# Mutating a minibinder against a BamD-like protein

The target was a bacterial outer membrane lipoprotein BamD-like domain-containing protein.

Target sequence: MKIKYTLAILGLLLVASCTKTSTELFDSSQQNTENNQIDLAIRDLQTLLKEYPNDSLASKAQYKLASIYLNWKNDLESGFIELQNTVERYGKSIQGKEAQAQINEFPEYILNKAESLRKQKLLKEAVDHLMYMTEKYSQHELTPKAQYMLGDIYMNDFRDFTTAIQEYRKVSEKFVGSEQEPHALFMIGYIYANVLNDTKSAQVEYESFLKKFPDHELSPSVKFEIEYLGKSIEEIPALKHITS

Starting binder sequence: SAKEILLIIKKIIKKLSAIKEELRDLLEELEENSEDDEFDEEIKAVKKAISKINILLAILFAIFQKIIDEYDLANDPDFEDMTFSDYYFGKKNR

Predicted starting complex, target first:
């Protein structure tokens, strides 16, 4: 009798004492983030939102969950979804208003993040961010710059010149009239001429440049490149004093 | 040595790029302050100087790239930040 009920009551107290409060879950998520235990931090916040959806910390937890996906996992889709959840569920809170501002400026965030990832040599993540931008924000005014940066990463970081040409060409195909269009066409011709030694393809691309952009700042450089296609440095009269 | 040549070329590229940016700033000032074509000859001269620097930069980068590839120096810390777009177009113009 008494021992059975005492053990049952003690078992219930032990189970009850294992549940965490919203404050404990939130603090645990911050410690786990600081210790780079990102999956545990996500789990803490998800548990908080499931068990305490109306708690005073819930809006902060929802917004922090979005921030973790965006900034530690480099997961744009999950991060954007959690920003939307912050607005939908906690729209009147400070975090809801901040999440809406981030949604409105998400293309700018993507581009800046991709540049940061590139500087950190997290090149696959940088490419994934830029591809997400070109796919999801194809009509945005900054998207030509994202497409151009894809070409730059393949050119300079991966040194995959065939892929670089393909990505630069998407600028001239998809973003006609952009500031990046003449720069991308120049880079295609430059890679063919000076990296791949494909003078026939280089001439085609440079002639296309001059037809589209006859008065561009780069047009004298393009004319020079055409004149000396396939020639060595010693064959360029203007450089005679440098090479001798 | 190849690395010594690349360091010299890098220095020249950086100097030419800096001069070009100063000329672009001057060009912008002349164009913003021009009334009735009063600075047309100065604007023409500055555009011509920028054009010559662009030709030199393209040649220098072609040489730089060929030496990098020939001697497998692409990952050398002294040269890995030498991107054509940054020095030719400028970060804010690419």
């Amino acid at each position: 009798m008494k021992i059975k009920y005492t053990l049952a009551i003690l078992g219930l107290l032990l189970v009850a004492s294992c549940t965490k409060t919203s404050t404990e879950l939130f603090d645990s998520s911050q410690q786990n983030t600081e210790n780079n235990q990102i999956d545990l931090a996500i789990r803490d916040l998800q548990t908080l939102l499931k068990e305490y959806p109306n708690d005073s910390l819930a809006s902060k937890a929802q917004y922090k969950l979005a921030s973790i996906y965006l900034n530690w996992k480099n997961d744009l889709e999950s991060g954007f979804i959690e920003l939307q959840n912050t607005v939908e569920r906690y729209g009147k809170s400070i975090q809801g208003k901040e999440a809406q501002a981030q949604i409105n400026e998400f293309p700018e965030y993507i581009l800046n993040k991709a540049e940061s990832l590139r500087k950190q040599k997290l090149l696959k993540e940088a490419v994934d961010h830029l591809m997400y931008m070109t796919e999801k924000y194809s009509q945005h005014e900054l998207t030509p710059k994202a497409q151009y940066m894809l070409g730059d990463i393949y050119m300079n970081d991966f040194r995959d010149f065939t892929t670089a040409i393909q990505e630069y060409r998407k600028v001239s195909e998809k973003f006609v009239g952009s500031e990046q269009e003449p720069h991308a066409l120049f880079m295609i011709g430059y890679i063919y001429a000076n990296v791949l030694n494909d003078t026939k393809s280089a001439q085609v691309e440079y002639e296309s440049f001059l037809k589209k952009f006859p008065d561009h700042e780069l047009s004298p450089s393009v004319k020079f490149e055409i004149e000396y296609l396939g020639k060595s440095i010693e064959e360029i009269p203007a450089l005679k004093h440098i090479t001798s | 040595s190849a690395k010594e040549i690349l360091l010299i070329i890098k220095k020249i590229i950086k100097k030419l790029s800096a001069i070009k940016e100063e000329l672009r700033d001057l060009l912008e000032e002349l164009e913003e302050n021009s009334e009735d074509d009063e600075f047309d000859e100065e604007i023409k001269a500055v555009k011509k100087a920028i054009s010559k620097i662009n030709i030199l930069l393209a040649i220098l980068f072609a040489i730089f790239q060929k030496i990098i590839d020939e001697y497998d120096l692409a990952n050398d810390p002294d040269f890995e930040d030498m991107t054509f777009s940054d020095y030719y177009f400028g970060k804010k113009n690419r």

Every structure and binding effect described here is a computed prediction, and nothing was measured.

## Step 1: F61Y/Q65M

On the binder's helix 2, F61 only grazed the target's Y190, and Q65 its R159. Predictions placed F61Y/Q65M about level with the starting binder, which remained the working design.

Y61 and M65 kept the same glancing contacts, which may explain why their new chemistry mattered little. Added contacts elsewhere, with target K121 and N156, brought no evident benefit.

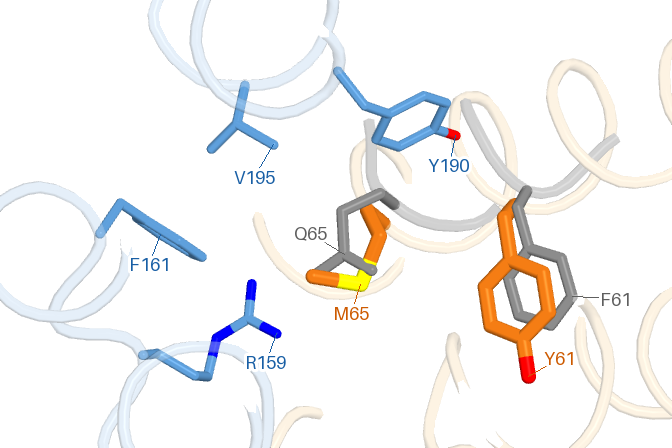
F61Y/Q65M near target R159 and Y190, with old side chains in gray, new ones in orange and target residues in blue. Throughout, dashed lines are the polar contacts of just the one model drawn; only those that persist from model to model count as bonds in the text.

## Step 2: F61L/A62Y

Next to F61, the binder's A62 rested against target N194 and made a backbone hydrogen bond to Y190. F61L/A62Y was predicted to hinder binding and was dropped.

Y62 still met N194 and hydrogen-bonded to the backbone of target K231, while the bond to Y190 now came from L61. Farther away, binder R94 lost its salt bridge to target E115. A bulky ring in place of alanine may have altered how the binder sat.

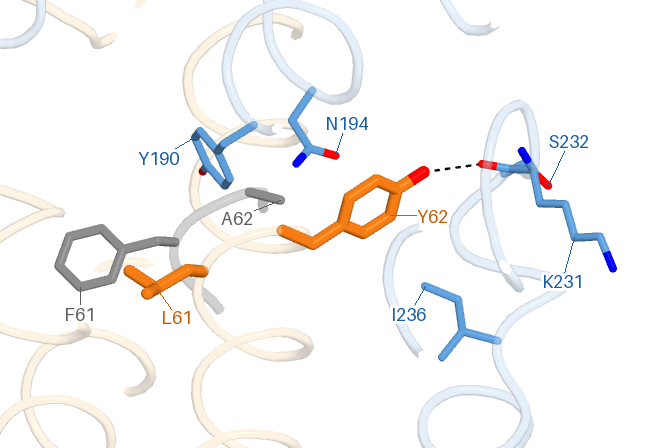
F61L/A62Y beside target Y190, N194 and K231.

## Step 3: A62H/R94S

A62 changed again, along with the binder's last residue, R94, which paired with target E115 and lay against Y148, close to the like-charged R118. With A62H/R94S applied, modelled binding was reduced, and the pair was discarded.

The variant could not be placed reliably on the target, so its contacts are unknown. Crowding at position 62 and lost packing at 94 are both plausible causes.

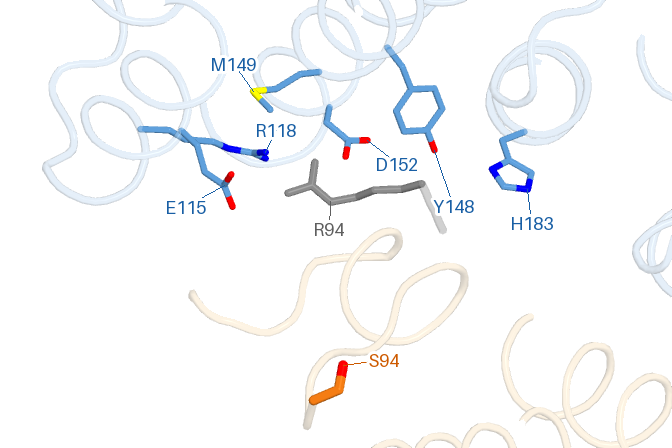
R94S laid onto the working design's pose, near target E115, R118 and Y148.

## Step 4: N54S/S85F

N54, on helix 2, hydrogen-bonded to the target's E217. S85, on helix 3, nestled against target Y148 and hydrogen-bonded to both it and D152. The N54S/S85F variant was predicted to perform far worse than the working design.

No dependable binding arrangement emerged. Phenylalanine is much larger than serine and lacks its hydroxyl, so it probably suited this polar spot badly, though N54S may share the blame.

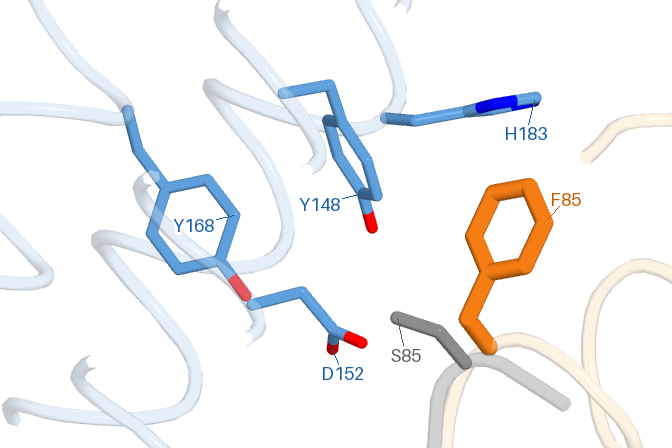
S85F among target Y148, D152, Y168 and H183.

## Step 5: I50M/R94A

I50, on helix 2, leaned on the target's E217, while R94 held the binder's tail against E115 and Y148. The I50M/R94A form performed worse than the working design in the predictions and was set aside.

The binder shifted, with M50 only brushing E217 and A94 brushing target K145. Alanine can replace neither arginine's charge nor its long packing surface, which may have loosened the tail.

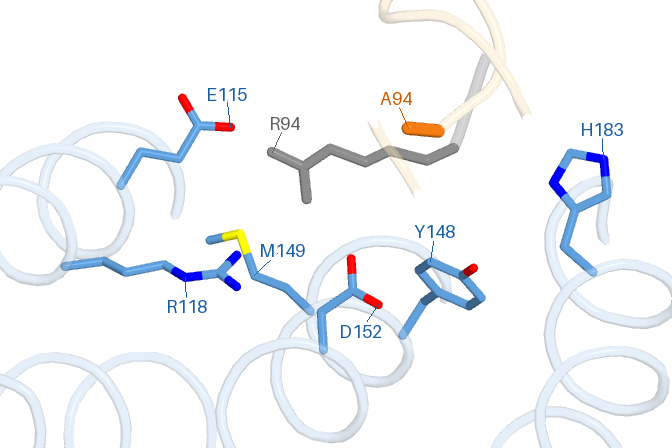
R94A near target E115, R118 and Y148.

## Step 6: I55V/F84L

Two hydrophobic binder residues became smaller. I55, on helix 2, sat against target S221 and F224, and F84, on helix 3, against F186, M187 and Y190. Computed scoring put I55V/F84L below the working design.

V55 touched target P220 and F224, and L84 kept the phenylalanine's partners, perhaps filling the space less fully. Binder K92 gained a salt bridge with target E179, but R94 lost its own with E115.

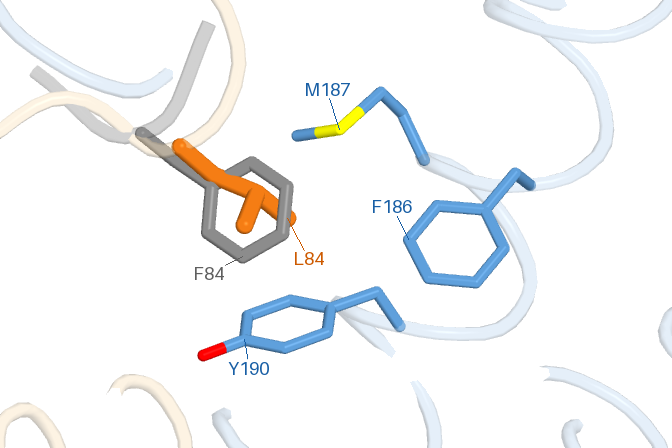
F84L beside target F186, M187 and Y190.

## Step 7: N54L/R94Y

These mutations replaced the asparagine that hydrogen-bonded to target E217 and the arginine that bridged to E115 and lay on Y148. For this binder, N54L/R94Y was predicted to help binding, and it became the working design.

L54 packed against E217, presumably along the glutamate's nonpolar stem. Y94 stayed on Y148, giving up the salt bridge but also removing a positive charge near target R118. Better packing and less repulsion may have outweighed the lost polar bonds, although neither mutation was tested alone.

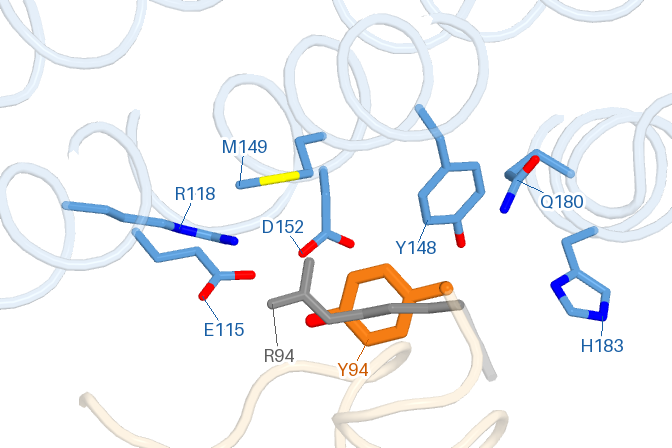
R94Y near target E115, R118 and Y148.

## Step 8: I50K/Y88K

Lysines replaced I50, which touched target E217, and helix 3's Y88, which packed against target F186 and L218 and hydrogen-bonded to S221. With I50K/Y88K, binding was expected to fall sharply, so the working design stayed at N54L/R94Y.

The modelled complex was too uncertain to read contacts from. Burying a charge between hydrophobic side chains is costly, which makes Y88K the likelier culprit.

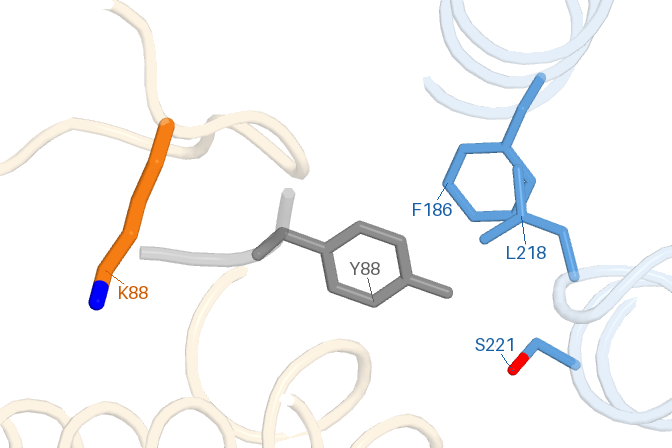
Y88K laid onto the working design's pose, beside target F186, L218 and S221.

## Step 9: M82L/Y88N

Y88 changed again, together with M82, a binder loop residue that skimmed target N156. In the predictions, the M82L/Y88N variant fared far worse than the working design.

L82 made no consistent target contact. N88 hardly reached F186 and L218 and lacked the bond to S221, while binder I50 lost its packing on E217. Asparagine is uncharged, so the loss of tyrosine's ring and reach may be damaging in itself.

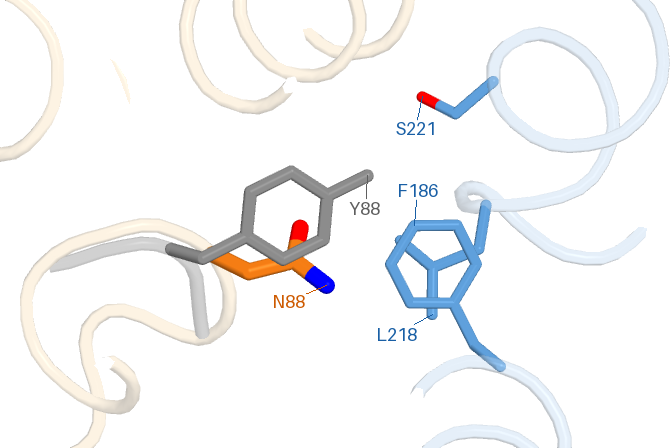
Y88N beside target F186, L218 and S221.

## Step 10: R24Q/F84L

R24, on helix 1, formed a salt bridge with the target's E217, and F84 covered its F186, M187 and Y190. The R24Q/F84L form was computed to perform worse than the working design.

Q24 offered E217 a neutral hydrogen bond instead, and L84 no longer packed on F186. Either change could have contributed, though this was the second setback involving F84L.

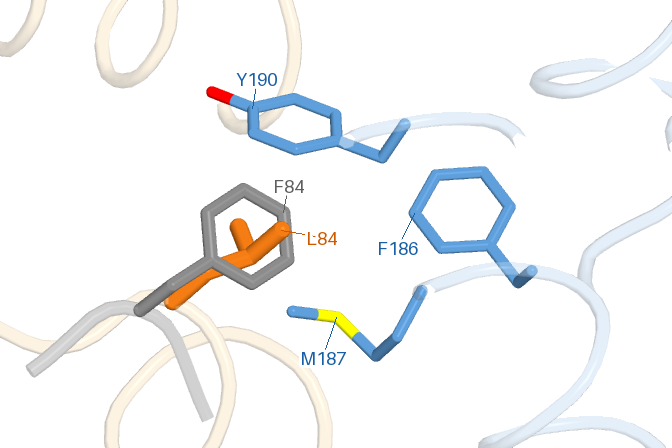
F84L with target F186, M187 and Y190.

## Step 11: I59S/F89L

I59, on helix 2, lay against target F224 and L239. F89, on helix 3, sat among target Y148, H183, M187 and L218. Predictions ranked I59S/F89L far below the working design.

S59 retained only L239, L89 retained only H183 and L218, and binder S85 stopped packing on Y148. Removing hydrophobic bulk from both helices probably left the interface poorly filled.

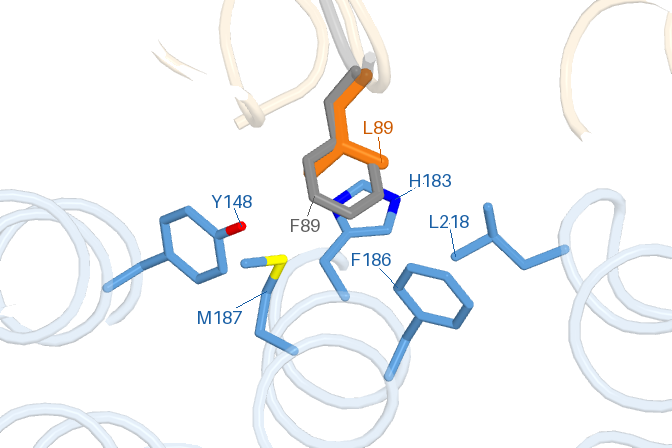
F89L among target Y148, H183, M187 and L218.

## Step 12: I55Y/Q65E

Both mutations fell on helix 2, where I55 met target S221 and F224 and Q65 lightly touched R159. I55Y/Q65E was predicted to hinder binding severely.

Y55 reached target F224, E225, I236 and L239, and E65 gained a salt bridge and a backbone hydrogen bond with R159. However, binder I50 and L54 lost their packing on E217, as did S51 on P220. The larger tyrosine may have levered that stretch of helix away, costing more than the new contacts returned.

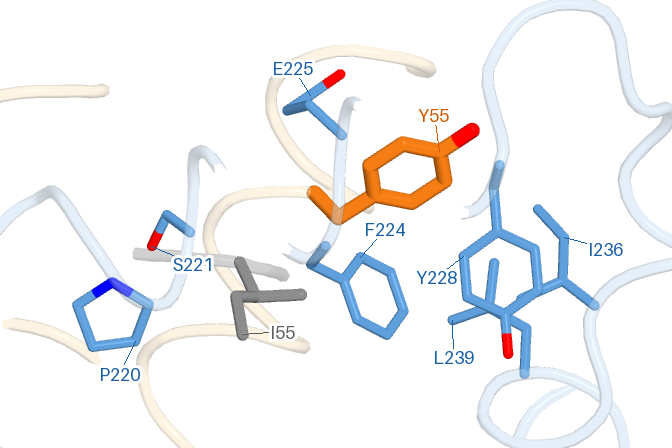
I55Y near target P220, F224, E225, I236 and L239.

## Step 13: F89M/Y94W

Binder F89 and Y94 both touched the target's Y148, with F89 also meeting H183, M187 and L218. With F89M/Y94W in place, predicted binding was reduced, and neither mutation was kept.

W94 packed on target Y148 and M149 and made a backbone hydrogen bond to K145. M89 lost Y148 but held its other partners. A flexible methionine may be a poor substitute for a flat ring here, though its effect cannot be separated from the tryptophan's.

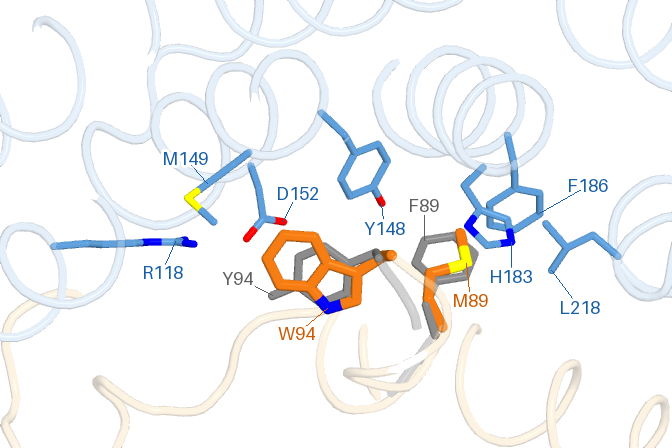
F89M/Y94W near target Y148, M149, H183 and L218.

## Step 14: Q65I/F84Y

Q65, at the fringe of target R159, became hydrophobic, while F84 gained a hydroxyl at the patch formed by target F186, M187 and Y190. The Q65I/F84Y variant was modelled as performing worse than the working design.

I65 made only faint contact with target M155, Y190 and V195. Y84 kept the patch and had a backbone hydrogen bond to N156, but binder I50 lost its packing on E217. These contacts offer no clear explanation.

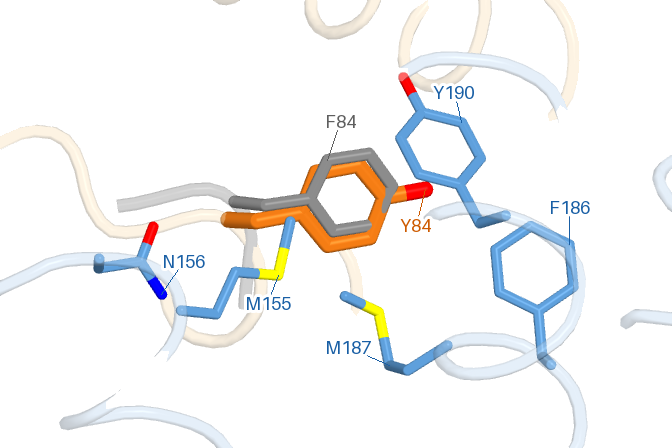
F84Y near target N156, F186, M187 and Y190.

## Step 15: I50V/F84Y

F84Y returned on the same patch, now with a shortening of I50, which rested on target E217. The I50V/F84Y form came out far worse than the working design in the predictions.

V50 scarcely reached E217, while Y84 again kept its packing partners. Both F84Y variants lost ground, suggesting that a hydroxyl is unwelcome in this hydrophobic spot. Looser packing at position 50 may have added to the cost.

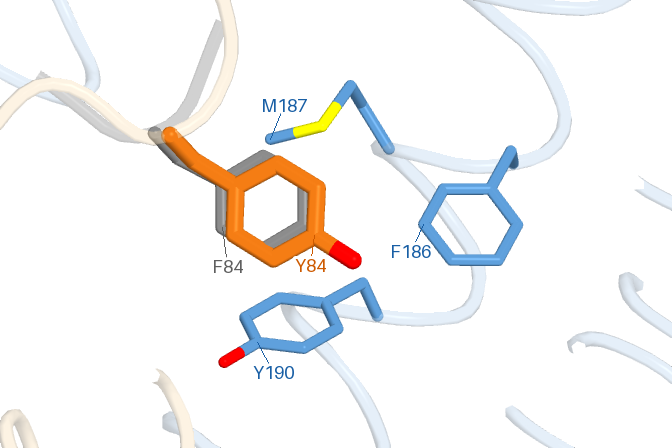
F84Y beside target F186, M187 and Y190.

## Step 16: I55G/A74E

I55 packed against target S221 and F224, and A74, in a binder loop, against R159. Computed scoring placed I55G/A74E far below the working design.

No trustworthy placement on the target was found. Glycine removes the side chain and tends to destabilize helices, a plausible cause, although A74E may also have contributed.

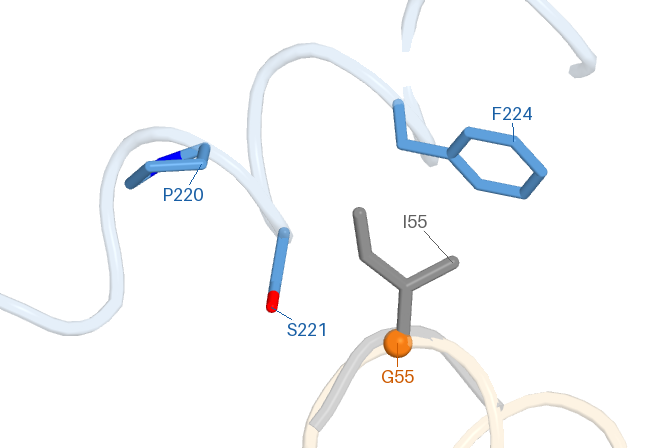
I55G laid onto the working design's pose, beside target P220, S221 and F224.

## Step 17: Q65F/T83H

Q65 had only its slight contact with target R159, and T83, in the loop before helix 3, rested on target N156. For this binder, Q65F/T83H was predicted to help binding, and both mutations joined the working design.

F65 packed against target M155 and Y190, which methionine, glutamate and isoleucine at this position had at most brushed. H83 kept N156 and added a hydrogen bond to target R118. Together these gains apparently outweighed the loss of binder D69's salt bridge with R159, though their separate shares are unknown.

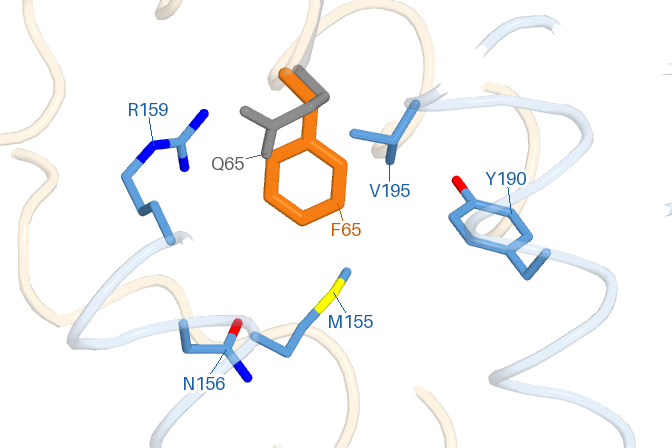
Q65F near target M155, R159, Y190 and V195.

## The final design: N54L/Q65F/T83H/R94Y

The best design combined the mutations from steps 7 and 17. It was predicted to bind far better than the starting binder, with a confidently modelled interface.

Final binder sequence: SAKEILLIIKKIIKKLSAIKEELRDLLEELEENSEDDEFDEEIKAVKKAISKILILLAILFAIFFKIIDEYDLANDPDFEDMHFSDYYFGKKNY

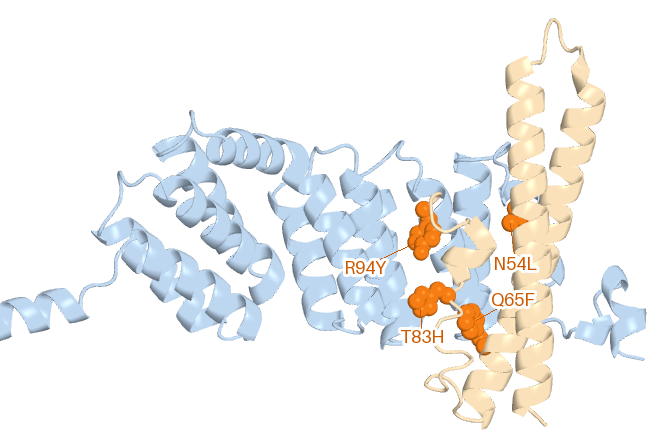
The whole final complex, with the target in pale blue, the binder in pale orange and the mutated side chains as orange spheres.

## What this target wants from a binder

Mutations always came in pairs, so preferences at single positions are inferences.

The predictions favor an aromatic core on the binder's helix 3, with F84, Y88 and F89 covering the target surface around F186, M187, Y190 and L218. Every variant that altered one of these rings did worse, even with a replacement as mild as F84Y. Beside them, the small, polar S85 suits target Y148 and D152.

On helix 2, they favor medium-sized hydrophobic side chains: I50 and L54 against target E217, which binder R24 also holds by a salt bridge, and I55 and I59 against F224. Position 62 appears best kept small. Around this core they favor rings, with F65 on target M155 and Y190, H83 bonding to R118, and an uncharged Y94 on Y148.

The predictions argue against shrinking the core rings or making them more polar, adding bulk at binder positions 62 or 85, and changing the size of I55 in either direction. They also caution against chasing salt bridges at the expense of packing: both improvements gave one up, while the variant that added one at position 65 lost packing elsewhere and fared far worse.